# Mutating a minibinder against a Megamonas tail fiber protein

The target was the putative tail fiber protein gp53-like C-terminal domain-containing protein from Megamonas.

Target sequence, possibly a single domain: MVCYRLLISLGNSKLNEIKYNKYGYYCEFPNGLLIQWGRGKCYEYQRYPIPFTTAVSPVVSGGGKGASMVDIGSFSANGFSAHLSDGYGQHDSFYWIAIGY

Starting minibinder: SEEEERLVEELAEEFAREMKKAGDDDEEAAKRVYRRKYRRARRRFPDEDIETLLAIAFIQAAFASGNEEMIELAEEIIREMAN

Every structure and binding effect here was computed, and none was measured.

## Design 1: Glu48→Phe + Gln60→Ala + Glu69→Lys

With these three binder mutations, predicted binding was reduced relative to the starting design, which remained the current lead. Gln60 had rested against the target's Val59 and Ile99, while neither glutamate had a steady partner. The variant could not be placed reliably on the target, so we could not tell what the new side chains did.

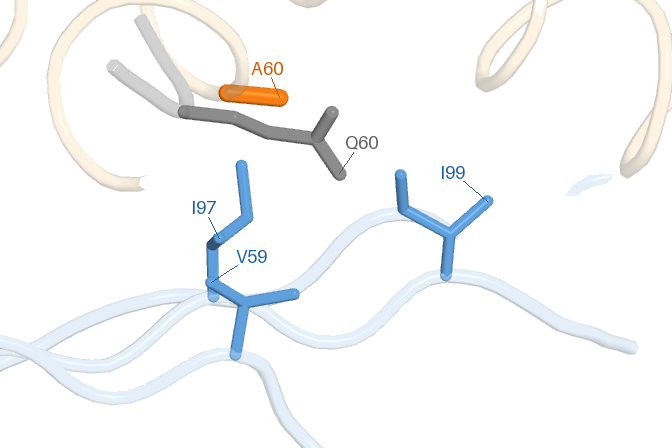
Gln60→Ala near target Val59, Ile97 and Ile99, with the old side chain in gray, the new one in orange and target residues in blue. The close-ups each come from a single predicted structure, whose polar contacts are dashed; the text counts only contacts that most of the models share.

## Design 2: Lys37→Tyr + Glu48→Phe + Gln60→Ala

This combination came out far ahead in the prediction and became the current lead. Loop position 48, previously unengaged, now set an aromatic ring against the target's Asn31, Leu33 and Tyr101. Tyr37 grazed target Val59, where lysine had made no lasting contact, and Ala60 only brushed target Val59 and Ile99.

The binder also shifted. Its Arg44 gained a hydrogen bond to the backbone of target Ile99, and its Phe45 reached target Ile99 and Gly100, while its Ile77 left target Leu7. Covering more greasy surface plausibly helped. But notice that design 1 also carried Phe48 and Ala60, so their value evidently depended on adding Tyr37, keeping Glu69, or both.

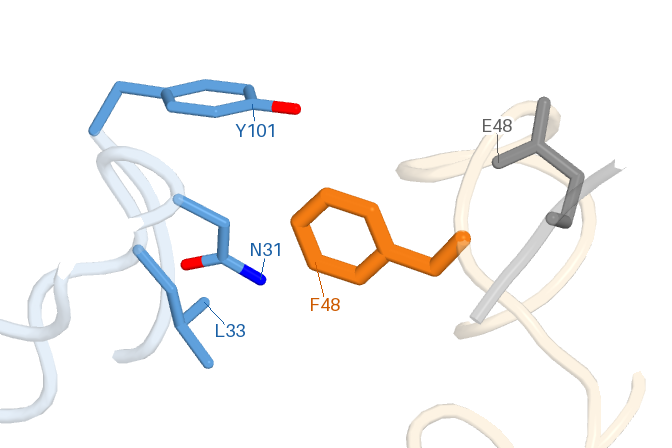
Glu48→Phe beside target Asn31, Leu33 and Tyr101.

## Design 3: Phe48→Arg + Ile71→Leu

Here the modelled interface deteriorated sharply, and no trustworthy pose emerged. Arginine put a charge where the ring had covered target Leu33 and Tyr101, probably a poor exchange. Leucine, however, also reshaped the contact with target Tyr95, so either mutation could have been responsible.

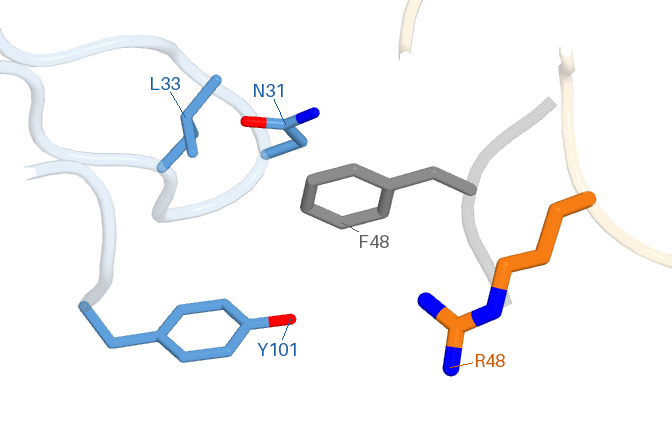
Phe48→Arg near target Asn31, Leu33 and Tyr101, with the variant laid onto the earlier pose.

## Design 4: Glu14→Leu + Ile56→Tyr

This pair was expected to reduce affinity greatly. In the current lead, Glu14 touched target Val2, and Ile56, on the third helix, sat against target Leu33 and Ile99. A tyrosine may have been too bulky for that spot, although the variant's placement was too uncertain to show it.

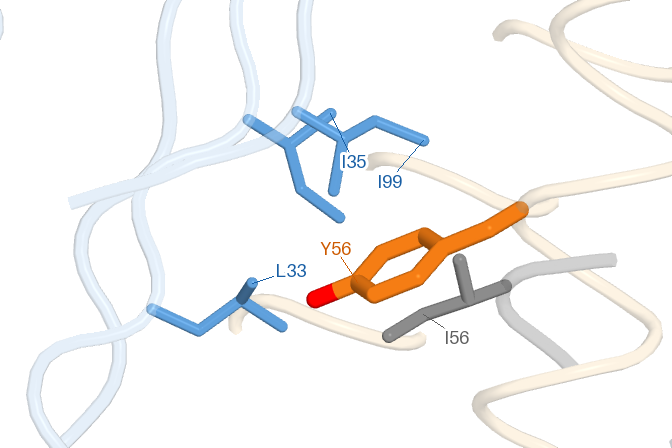
Ile56→Tyr near target Leu33, Ile35 and Ile99, overlaid on the earlier pose.

## Design 5: Ile56→Ala + Ile78→Met

Predicted binding fell steeply, and the binder adopted a different pose. Ala56 met target Ile35 instead of Leu33 and Ile99, while Met78 kept target Trp37 and added Tyr25. So a new contact did not guarantee a gain. Together with design 4, this suggested that position 56 suited a medium-sized aliphatic side chain, though neither design changed it alone.

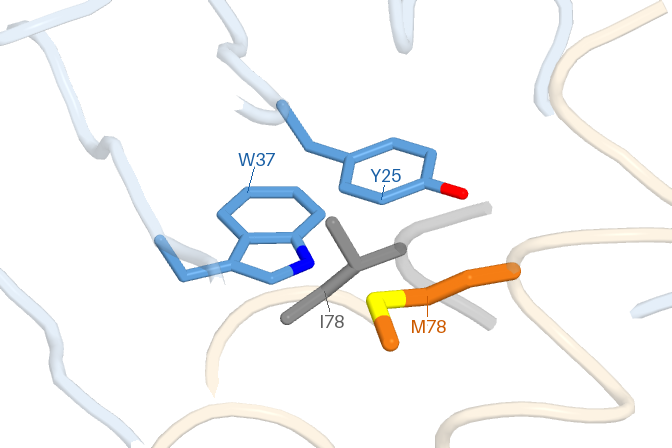
Ile78→Met beside target Tyr25 and Trp37, with the old binder laid onto the new pose.

## Design 6: Glu14→Val + Phe45→Met + Ala64→Ser

These mutations left the design far behind in the prediction, without a dependable pose. Phe45 had lain across target Ile99, Gly100 and Tyr101, and flexible methionine may have been a poor stand-in for a flat ring. Glu14's contact with target Val2 and Ala64's light touch on target Val59 and Ser61 were also in play.

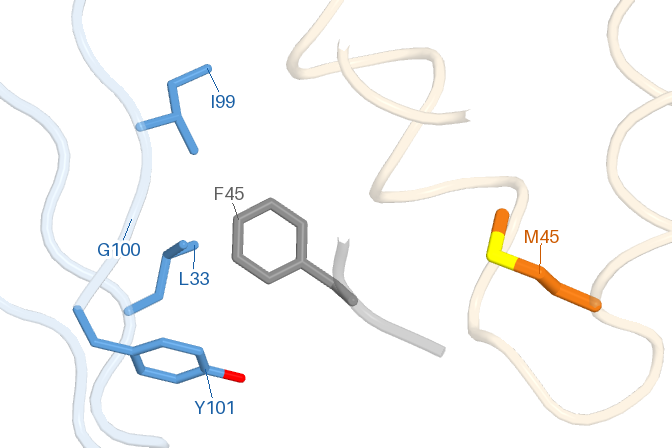
Phe45→Met near target Leu33, Ile99, Gly100 and Tyr101, overlaid on the earlier pose.

## Design 7: Phe45→Leu + Glu51→Met + Asn83→Glu

The modelled interface deteriorated badly, and the binder's position was unresolved. Glu51 had only skimmed target Leu6 and Leu10. Asn83 had hydrogen-bonded to target Ser13 backbone to backbone, which glutamate could do in principle. That made the missing ring at position 45 my main suspect.

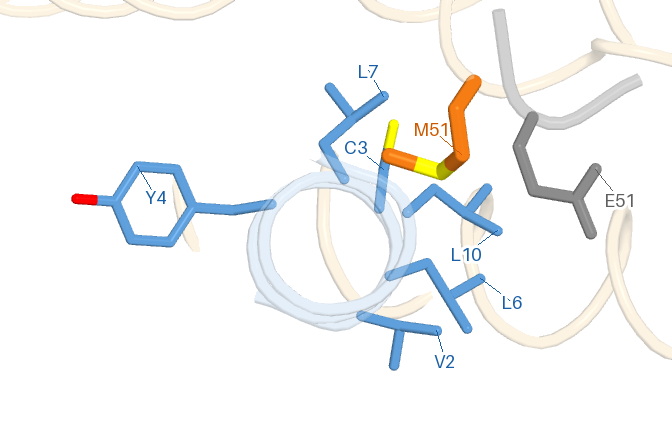
Glu51→Met near target Val2, Leu6, Leu7 and Leu10, overlaid on the earlier pose.

## Design 8: Glu14→Asp + Ile78→Thr

A large drop in affinity was predicted for this pair. The binder took a different pose, in which the shorter Asp14 had no steady partner in place of target Val2. Thr78 touched target Tyr25 and Trp37 and even hydrogen-bonded to the tryptophan. That bond evidently did not make up for what was lost, perhaps isoleucine's fit against the ring.

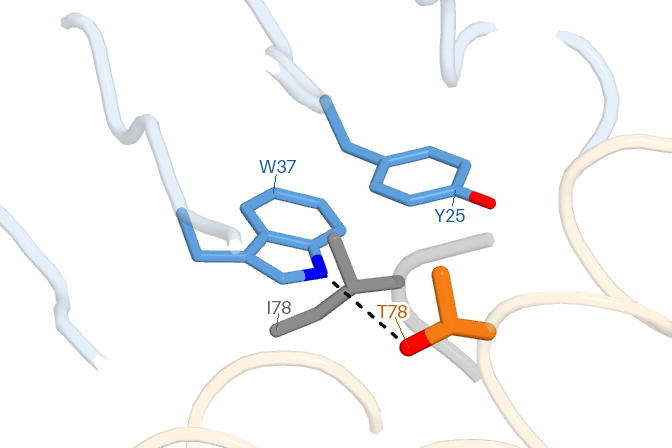
Ile78→Thr beside target Tyr25 and Trp37, with the old binder laid onto the new pose.

## Design 9: Glu14→Leu + Arg44→His + Glu76→Lys

This design came out behind in the prediction. Position 14 traded target Val2 for Leu7, and the formerly unengaged position 76 grazed target Ser9 through Asn12. His44 lacked arginine's hydrogen bond to the target's Ile99 backbone.

As the pose shifted, binder Glu51, Ile78 and Arg79 gained contacts with target Val2, Ile35 and Ser13, respectively. Meanwhile, binder Phe63 and Gly66 lost backbone hydrogen bonds to target Ser61 and Gly64, and binder Ala82 left target Asn16. The lost bonds may have outweighed the new packing.

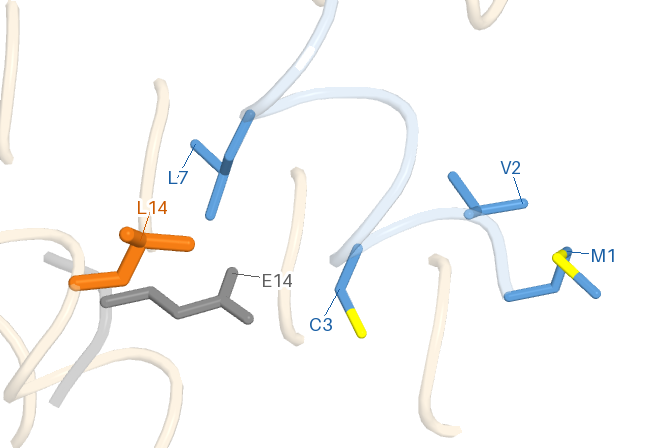
Glu14→Leu near target Met1, Val2, Cys3 and Leu7.

## Design 10: Arg44→Lys + Phe48→Leu + Met81→Leu

Predicted binding was much reduced, and no convincing complex formed in the model. Each swap looked conservative, yet each altered a contact: Arg44 with the target's Ile99 backbone, Phe48 with the patch around target Leu33, and Met81 with target Phe29. Keeping charge and hydrophobicity was apparently not enough.

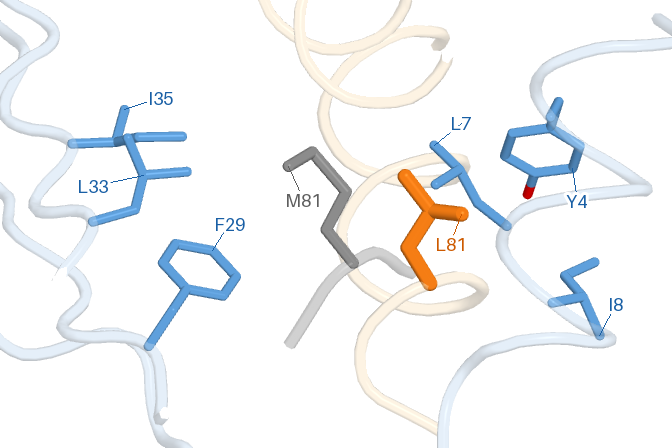
Met81→Leu near target Leu7, Phe29, Leu33 and Ile35, overlaid on the earlier pose.

## Design 11: Phe45→Leu + Gly66→Lys

With this pair, the modelled interface deteriorated severely and the pose became unreliable. The ring over target Ile99 to Tyr101 was gone again. So was the loop glycine whose backbone had bonded to target Gly64. Glycine allows turns that other residues resist, so both mutations were plausible causes.

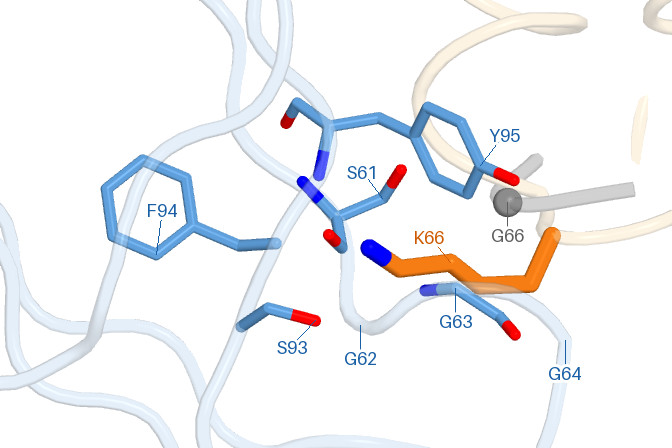
Gly66→Lys near target Ser61 to Gly64 and Tyr95, overlaid on the earlier pose.

## Design 12: Leu11→Ile + Phe58→Val + Ile71→Trp

The prediction put this variant far behind, with its placement in doubt. Of the original residues, only Ile71 had a steady target partner, Tyr95, and tryptophan may have crowded it. Leu11 and Phe58 could still have mattered to the binder's own fold, since beta-branched replacements tend to suit helices less well.

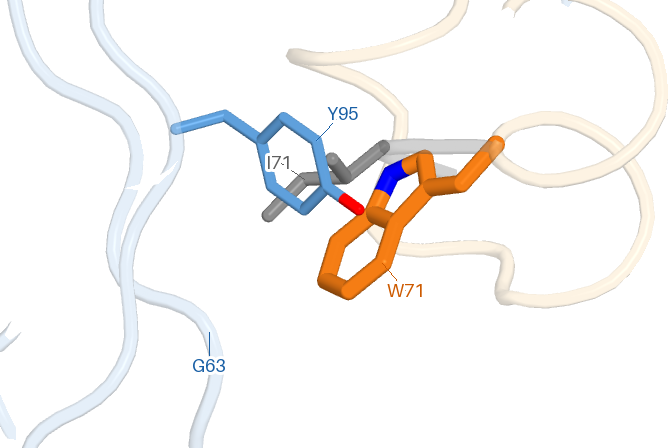
Ile71→Trp near target Gly63 and Tyr95.

## Design 13: Phe48→Ile + Met81→Leu + Ala82→Ser

These mutations were expected to reduce affinity substantially, and they gave no reliable pose. As in design 10, Phe48 became aliphatic while Met81, the partner of target Phe29, became leucine, so I could not separate the two. Serine also added polarity where Ala82 had met target Asn16.

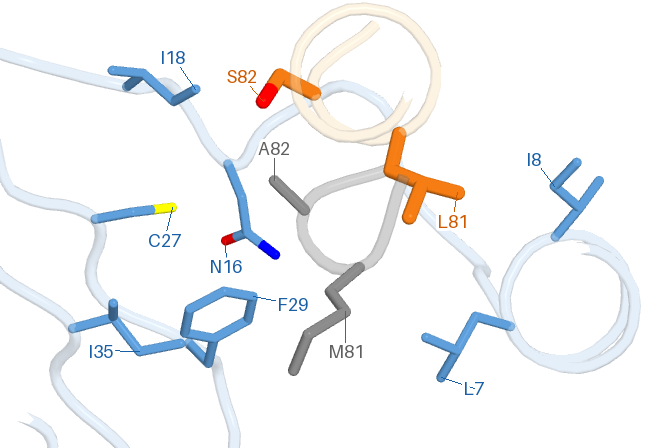
Met81→Leu + Ala82→Ser near target Asn16, Ile18, Phe29 and Ile35, overlaid on the earlier pose.

## Design 14: Val33→Thr + Phe48→Glu

Restoring the original glutamate alongside Thr33 cut predicted binding sharply and left the pose uncertain. The binder's Val33 had no steady target contact, which pointed toward the loss of the ring against target Leu33 and Tyr101. Still, threonine could have disturbed the binder's second helix.

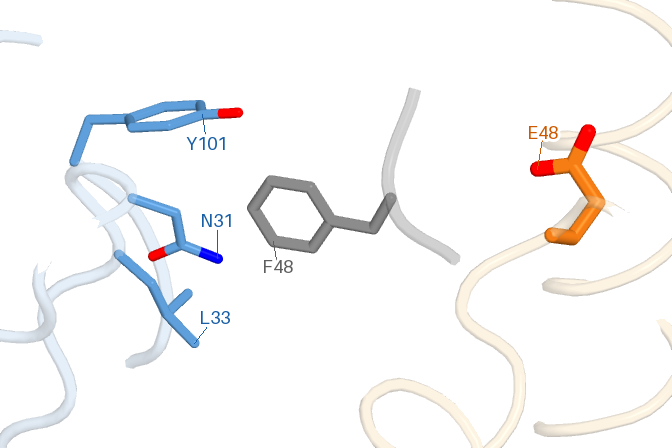
Phe48→Glu near target Asn31, Leu33 and Tyr101, overlaid on the earlier pose.

## Design 15: Leu54→Lys + Gly66→Leu

The modelled interface deteriorated markedly as the binder shifted. Position 54 had no steady target partner before or after, and Leu66 lacked glycine's backbone bond to target Gly64. Binder Arg44 lost its bond to target Ile99, and binder Phe63 lost both its bond to target Ser61 and its contact with Trp96. A strained loop or a disturbed helix could explain such distant effects.

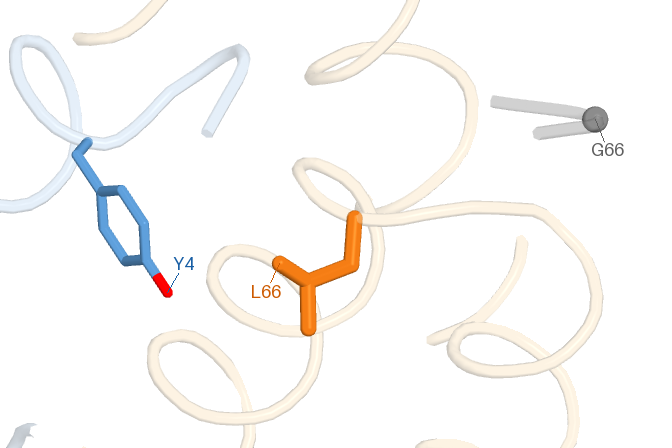
Gly66→Leu and target Tyr4, with the old binder laid onto the new pose.

## Design 16: Leu11→Arg + Ile59→Leu

Predicted binding was improved, and this design became the current lead. Position 11 made no steady target contact either way. Ile59 had pressed against target Ile97 and Ile99, whereas leucine touched those two and Ile35 only lightly. Binder Phe48, Gly66 and Ala82 even lost their contacts with target Tyr101, Gly64 and Asn16, respectively. The contacts did not explain the gain, and neither mutation could be credited alone.

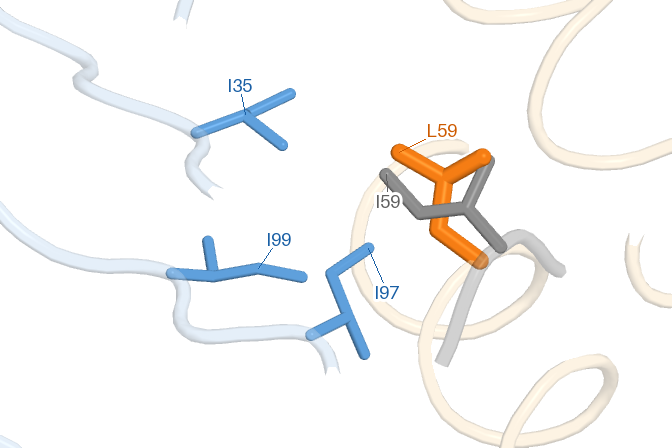
Ile59→Leu beside target Ile35, Ile97 and Ile99.

## Design 17: Phe63→Asn + Ala64→Ile

Against the current lead, this pair came out far behind in the prediction. Phe63 had nestled among target Trp37, Tyr95, Trp96 and Ile97, with a backbone bond to Ser61. In the shifted pose, Asn63 offered just a hydrogen bond to the target's Trp96 backbone. Ile64 pressed on target Ser61, which alanine had only brushed, but that probably could not replace the aromatic packing.

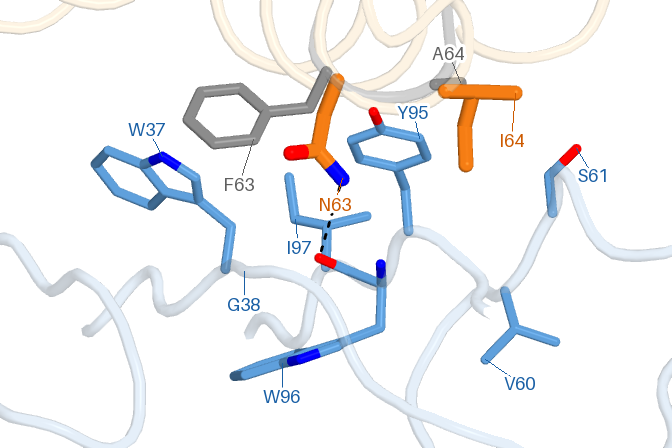
Phe63→Asn + Ala64→Ile near target Trp37, Ser61, Tyr95, Trp96 and Ile97, with the old binder laid onto the new pose.

## The final design and what the predictions favor

Design 16 was the best overall, carrying Leu11→Arg + Lys37→Tyr + Glu48→Phe + Ile59→Leu + Gln60→Ala. It came out far ahead of the start in the prediction, with a confidently modelled interface.

Final sequence: SEEEERLVEERAEEFAREMKKAGDDDEEAAKRVYRRYYRRARRRFPDFDIETLLAIAFLAAAFASGNEEMIELAEEIIREMAN

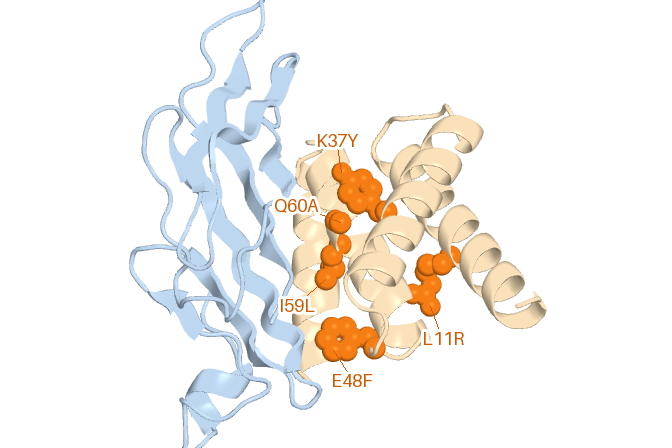
The final complex, with the target in pale blue, the binder in pale orange and side chains that differ from the start as orange spheres.

So what did this target want? The predictions favored hydrophobic coverage of its strands and neighboring loops. Three binder phenylalanines supplied much of it: Phe45 over target Ile99 to Tyr101, Phe48 against target Asn31 and Leu33, and Phe63 among target Trp37 and Tyr95 to Ile97. Medium-sized nonpolar side chains completed it, with binder Ile56 on target Leu33 and Ile99, Ile71 on Tyr95, Ile78 on Trp37, and Met81 on Phe29.

The favored design also had hydrogen bonds from binder Arg44 to the target's Ile99 backbone, Thr52 to Asn31, Glu68 to Tyr95, and the Phe63 backbone to Ser61. Binder Glu75 and Arg79 leaned on target Trp37 and Ile18.

The predictions argued against replacing the three rings, resizing Ile56, giving up Arg44 or Gly66, and trading nonpolar packing for a lone hydrogen bond. Because every design changed several residues at once, each of these preferences remains an inference.